Side-chain changes at a nanobody interface with fish cystatin B

The target is cystatin-B-like isoform X1 from the fish Megalobrama amblycephala. The site considered here combines strand surfaces, neighbouring loops and the start of a helix, and the binder is a nanobody of 113 residues. All structures and binding effects described below are computed predictions rather than measurements.

Target sequence: MIWICFIIKVSLVGAFNTDRLPDNTVYFIQDLITSTMNTECGVGAWTTEKVVTPEEKKICHEVKSDIEKMVGANLKAYIPLSFRIQIVAGTKHLVKVYVGVNKCVHAMIYQALPCNGEKLTVTGVQHPKTASEPLIPFGH

Starting nanobody: QVQLQESGGGLVQAGGSLRLSCAASGNISSDEDIGWYRQAPGKEREFVAAIYEGGITNYADSVKGRFTISRDNAKNTVYLQMNSLKPEDTAVYYCASGDDDYWGQGTQVTVSS

Co-folded model of the target and the binder:
Amino acid sequence: MIWICFIIKVSLVGAFNTDRLPDNTVYFIQDLITSTMNTECGVGAWTTEKVVTPEEKKICHEVKSDIEKMVGANLKAYIPLSFRIQIVAGTKHLVKVYVGVNKCVHAMIYQALPCNGEKLTVTGVQHPKTASEPLIPFGH
Amino acid sequence: QVQLQESGGGLVQAGGSLRLSCAASGNISSDEDIGWYRQAPGKEREFVAAIYEGGITNYADSVKGRFTISRDNAKNTVYLQMNSLKPEDTAVYYCASGDDDYWGQGTQVTVSS
């Protein structure tokens, strides 16, 4: 049991792109181990809010049309601002996207595991939001 | 590799002001998204403010109206003007680019009551 969880943890760290580890790798590994043990090798904690990376921008742009359908409008302004992620069986991305006129959208995006093609599914949208509203996890 | 260096922290009384600087040591694009974060003892690091392309800004609700983020592209520097400081603003403040997921040492801000 412990060895199986350890193997899963190592695989999850690999999928996280470890090239971007924090300054103290020991603390990163300890935090990941603690989160995994608390969730019984299934679900990690939500990260703190961060300014979007190139990868998160790409994800946001890939799902733009899906977000537009859920908002019910075409979005002329669409600028990803920030995000939080949670490791599940796959990855949940909670993103804040600026859509003009001091309005934002908060969107929940599920990214499937690589074995399922990393398919992106928008599972929820909150709109309108202001830019200052914090990214609070919603839905399941 | 571009490095971001925080400065401008210090000890200040409640109600006072400080201006933090985030200076890049290399070339950064004028389109680079730069964020300020803070971490108080025993708490998780939290988002404070960011400046994006086109002058778009994003502030945490706890600092909106008191803090102002700005950019001087000629000096390769992003500023965080902090006014009406409260003891709960006491933390180590960090700046980071969206393209770079590494953190410097930060700058300590201490607000005494």

Residues are numbered sequentially along each chain, without an antibody numbering scheme. Initially, binder D33 and D101 form salt bridges with target K57 and K50, respectively. Framework Y37 hydrogen-bonds to the backbone of target V51, and CDR2 Y52 to that of target L81. Each trial changes the reference, meaning the best nanobody so far.

Trial 1 makes G35S in CDR1, and predicted binding is much weaker. The glycine only grazes target V51, and the serine variant cannot be placed reliably. So slight an original contact does not explain the loss.

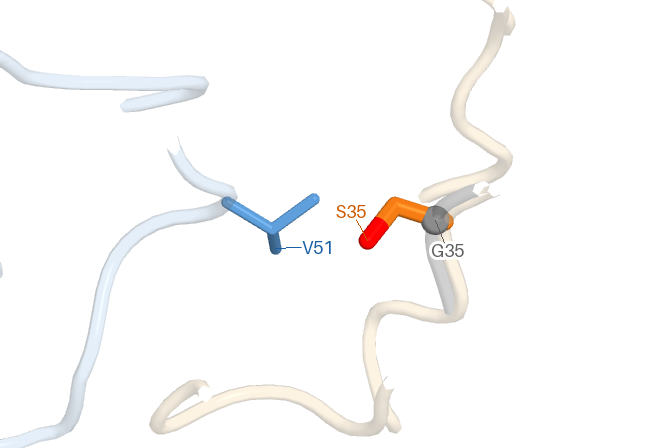
G35S overlaid on the reference pose near target V51, with the old side chain gray, the new one orange and target residues blue. In every panel, a dashed line is a polar contact in that particular model; some don't hold up in repeat predictions, and the text doesn't count them.

Trial 2, G35S+G54F+D100K, gives a predicted gain and becomes the reference. In CDR2, F54 rests against target I79, where glycine had no lasting contact. S35 still only brushes target V51, and position 100 in CDR3 has no steady partner before or after. Binder Y37 and F47 now lie against target V51, and binder N58 hydrogen-bonds to target S82, while Y37 and E44 lose their packing against target K50 and T48. Covering an isoleucine with an aromatic ring plausibly helps, but the combined changes cannot be credited separately.

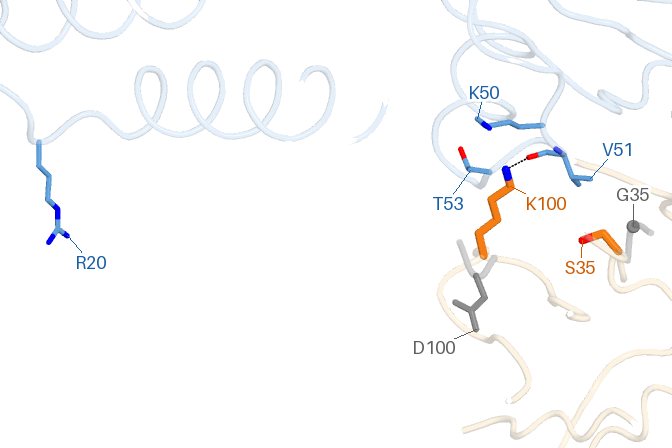
D100K and G35S, with target R20, K50, V51 and T53.

In trial 3, D101N+Y102Q is predicted to stabilize the complex, and both changes are carried forward. They remove a negative charge and an aromatic ring from CDR3. Neither position holds a steady target contact in the reference or the variant, so the contacts leave the gain unexplained.

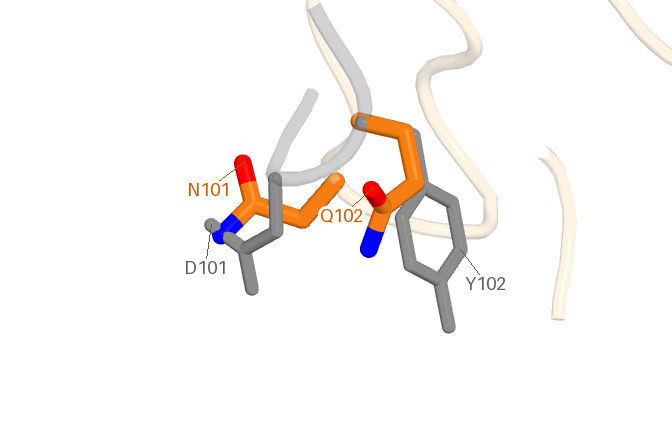
D101N+Y102Q, with the old binder overlaid on the new pose and no target residue near enough to draw.

Trial 4 introduces Y52E+N58W in CDR2, with a large predicted loss. In the reference, Y52 lies against target L81 and bonds to its backbone, while N58 hydrogen-bonds to target E49 and K96. The variant has no dependable binding geometry. A carboxylate beside leucine and a bulky indole among polar partners could each be responsible.

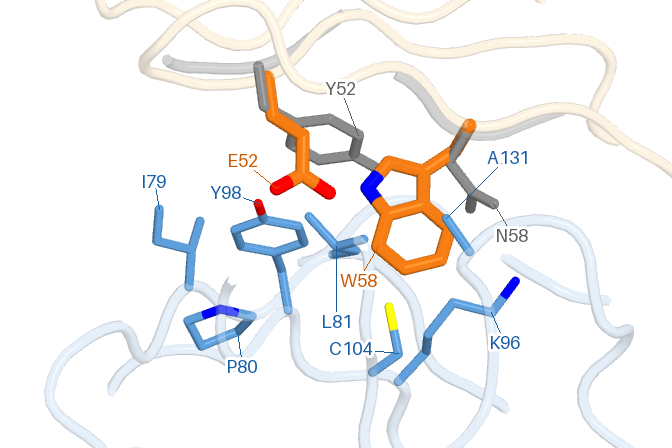
Y52E+N58W overlaid on the reference pose, with target residues including L81, K96 and Y98.

Predicted binding is far weaker with S35K+G98N in trial 5. Binder S35 and G98 make only glancing contact with target V51 and P54, respectively, and no convincing complex emerges once both are enlarged. Crowding is a possible cause, though it cannot be assigned to either position.

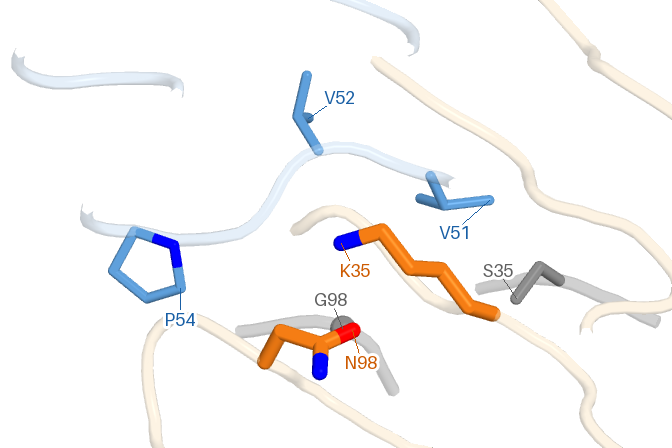
S35K+G98N, with target V51, V52 and P54.

Trial 6, S35G+D99S+K100D, is predicted to destabilize the complex greatly. Binder D99 forms a salt bridge with target K57 in the reference, whereas S99 merely skims target P54. G35 and D100 lightly touch target V51 and K50. The nanobody shifts, gaining hydrogen bonds to target T48 and A131, but its Y37 trades packing on target V51 for K50, and its F47 leaves target E49 and V51. The lost charge pair and framework packing probably outweigh the new contacts.

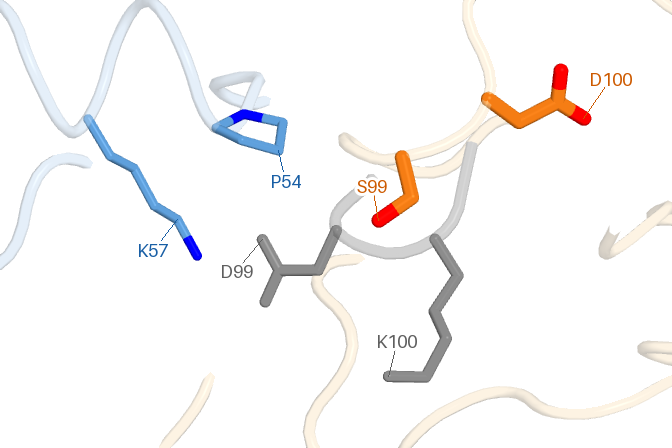
D99S and K100D, with target P54 and K57.

Trial 7 makes N58D alone and brings a large predicted loss. The amide had hydrogen-bonded to target E49 and K96, and the variant finds no reliable placement. Aspartate is similar in size but cannot donate a side-chain hydrogen bond, and its charge may repel E49. This suggests that a neutral amide suits these oppositely charged partners.

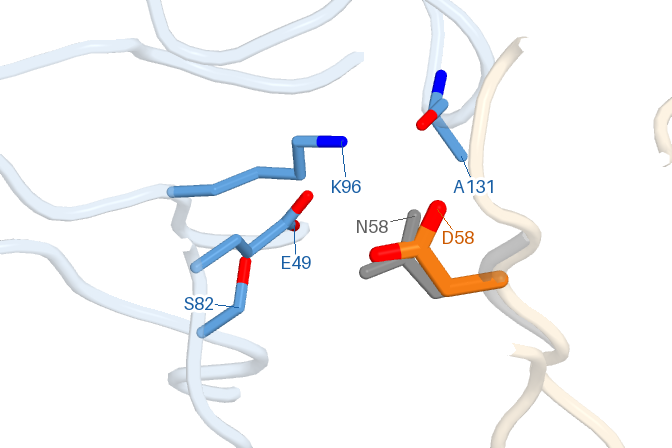
N58D overlaid on the reference pose, with target E49, S82, K96 and A131.

With D33L+D99T in trial 8, predicted binding is much weaker. Both aspartates, in CDR1 and CDR3, had formed salt bridges with target K57. In the shifted complex, L33 leans on target V51 and T99 scarcely reaches K57. The added hydrophobic contact apparently cannot replace the charge pairing around this lysine.

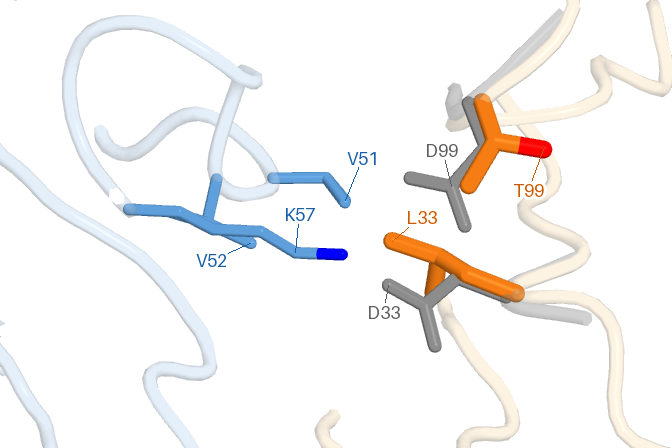
D33L+D99T, with the old binder overlaid on the new pose beside target V51, V52 and K57.

Trial 9 changes CDR2 by A50Q+Y52I+I56V, which is predicted to destabilize the complex severely. In the reference, A50 just reaches target V51, Y52 engages target L81, and I56 sits against target L81 and Y98. The variant's position is uncertain. Isoleucine lacks the tyrosine's ring and hydroxyl, valine shortens the reach at 56, and glutamine needs more room than alanine, so any of these may contribute.

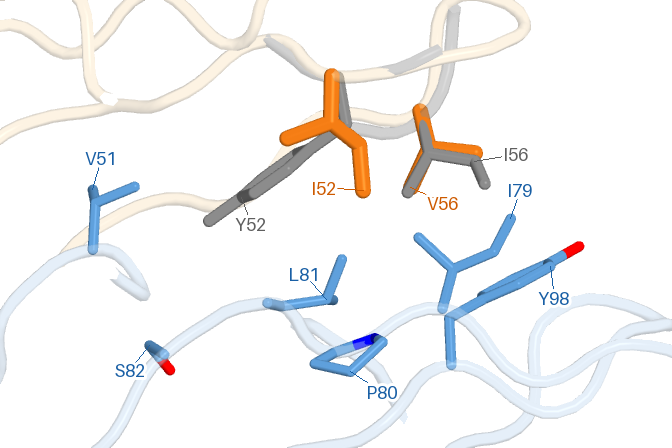
Y52I and I56V overlaid on the reference pose, with target residues including V51, L81 and Y98.

A large predicted loss follows A50G+Y52F+N58D in trial 10. No trustworthy arrangement is found for this variant. Glycine removes the methyl group near target V51, and phenylalanine lacks the hydroxyl that presumably bonds to the backbone of target L81. Because N58D is damaging alone, the result does not establish that the hydroxyl is essential.

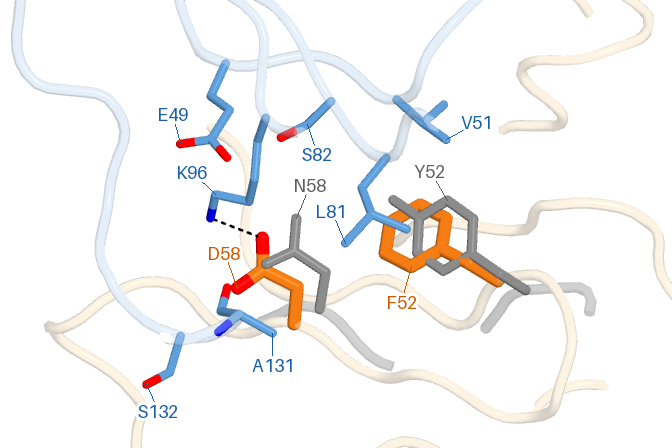
N58D and Y52F, with target residues including E49, L81, S82 and K96.

Trial 11 restores starting residues through S35G+F54G+Q102Y, and predicted binding is far weaker. Position 35 keeps its marginal contact with target V51, position 102 remains without a steady partner, and the packing of binder F54 against target I79 disappears. That loss is the most evident explanation, although F54G is not tested alone.

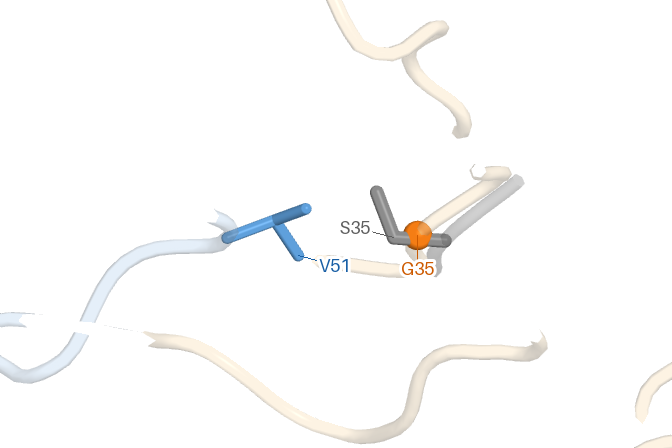
S35G beside target V51.

Trial 12 places G98K in CDR3, and predicted binding is stronger, making this the new reference. Glycine had only grazed target P54, whereas lysine lies against target V51. No salt bridge appears for K98, so the benefit may come from its long hydrocarbon stem covering the valine.

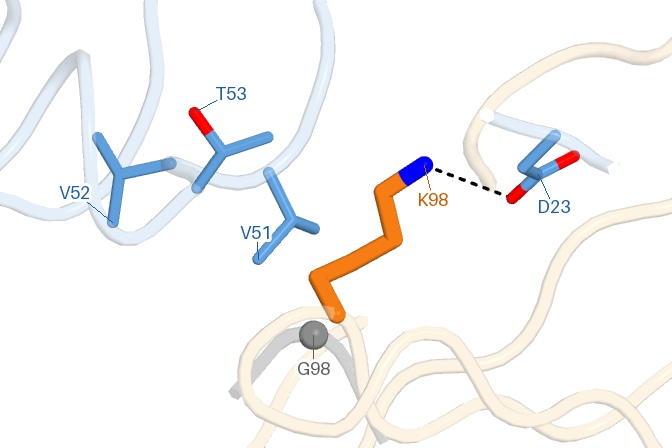
G98K, with the old binder overlaid on the new pose beside target D23, V51, V52 and T53.

In trial 13, Y52T produces a large predicted loss. Tyrosine supplied both packing and a hydrogen bond at target L81, and without it the nanobody has no well-defined placement. Threonine retains a hydroxyl but is probably too short to fill either role. This single change shows that position 52 matters in its own right.

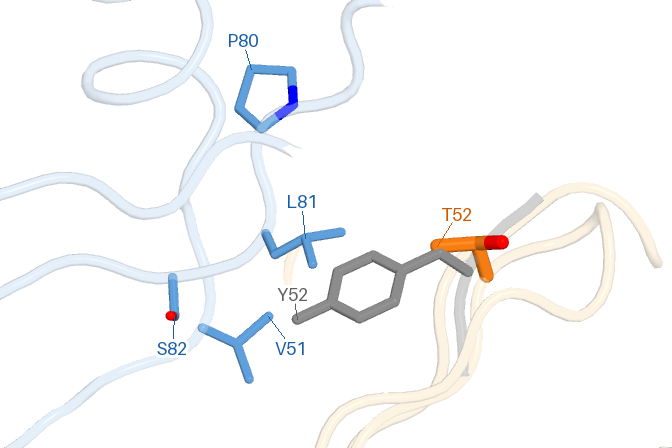
Y52T overlaid on the reference pose, with target V51, P80, L81 and S82.

Trial 14, D33E+S35T in CDR1, is predicted to destabilize the complex greatly. In the reference, D33 pairs with target K57 and S35 now fits against target V51, but the variant yields no credible complex. Each change preserves the chemical class while adding a carbon, which suggests little spare room at one or both positions.

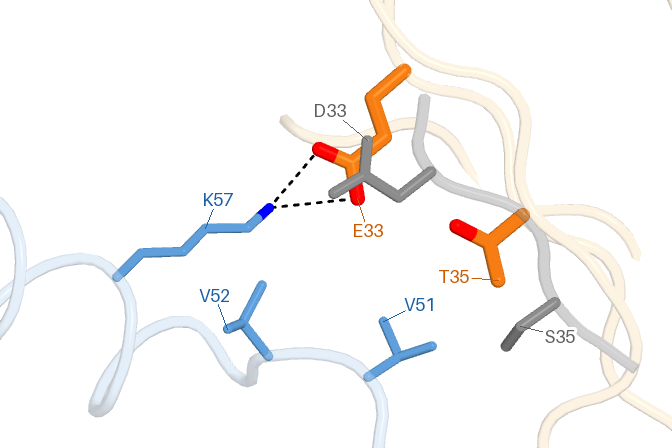
D33E+S35T, with target V51, V52 and K57.

For D99Y+N101D in trial 15, predicted binding is much weaker. Binder D99 had paired with target K57, and N101 by this stage hydrogen-bonds to target N24. The variant cannot be positioned with confidence. Tyrosine cannot keep the salt bridge, and aspartate may disturb the bond to N24, so moving the negative charge along CDR3 appears not to compensate.

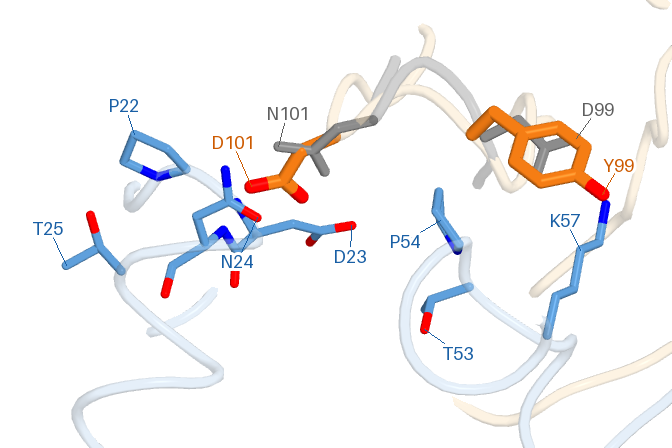
D99Y+N101D overlaid on the reference pose, with target residues including D23, N24, P54 and K57.

The best design is that of trial 12, which carries G35S+G54F+G98K+D100K+D101N+Y102Q. Its predicted binding is far stronger than that of the starting nanobody, and its interface is modelled with confidence.

Final nanobody: QVQLQESGGGLVQAGGSLRLSCAASGNISSDEDISWYRQAPGKEREFVAAIYEFGITNYADSVKGRFTISRDNAKNTVYLQMNSLKPEDTAVYYCASKDKNQWGQGTQVTVSS

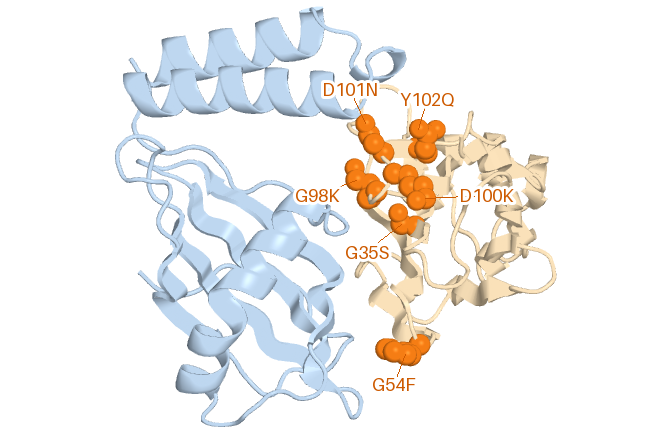
The whole final complex, with the target pale blue, the binder pale orange and side chains that differ from the start as orange spheres.

The predictions favor a binder that covers the target's hydrophobic side chains and satisfies the polar groups around them. Target V51 is met by a small S35, aromatic Y37 and F47, and a long K98. Along the strands, target I79, L81 and Y98 suit a CDR2 with tyrosine at 52, phenylalanine at 54 and isoleucine at 56. Target K57 favors short acidic side chains at binder positions 33 and 99. Neutral amides suit binder position 58, which bonds to target E49, S82 and K96, and position 101, which reaches target N24.

The clearest changes to avoid are shortening binder Y52 to threonine and making N58 acidic. Combined changes also argue against removing the aspartates facing target K57, stripping the ring from binder position 54, or enlarging position 35 beyond serine. Even serine there depends on context, since it brings a large predicted loss alone in the starting nanobody yet forms part of a predicted gain alongside F54 and K100.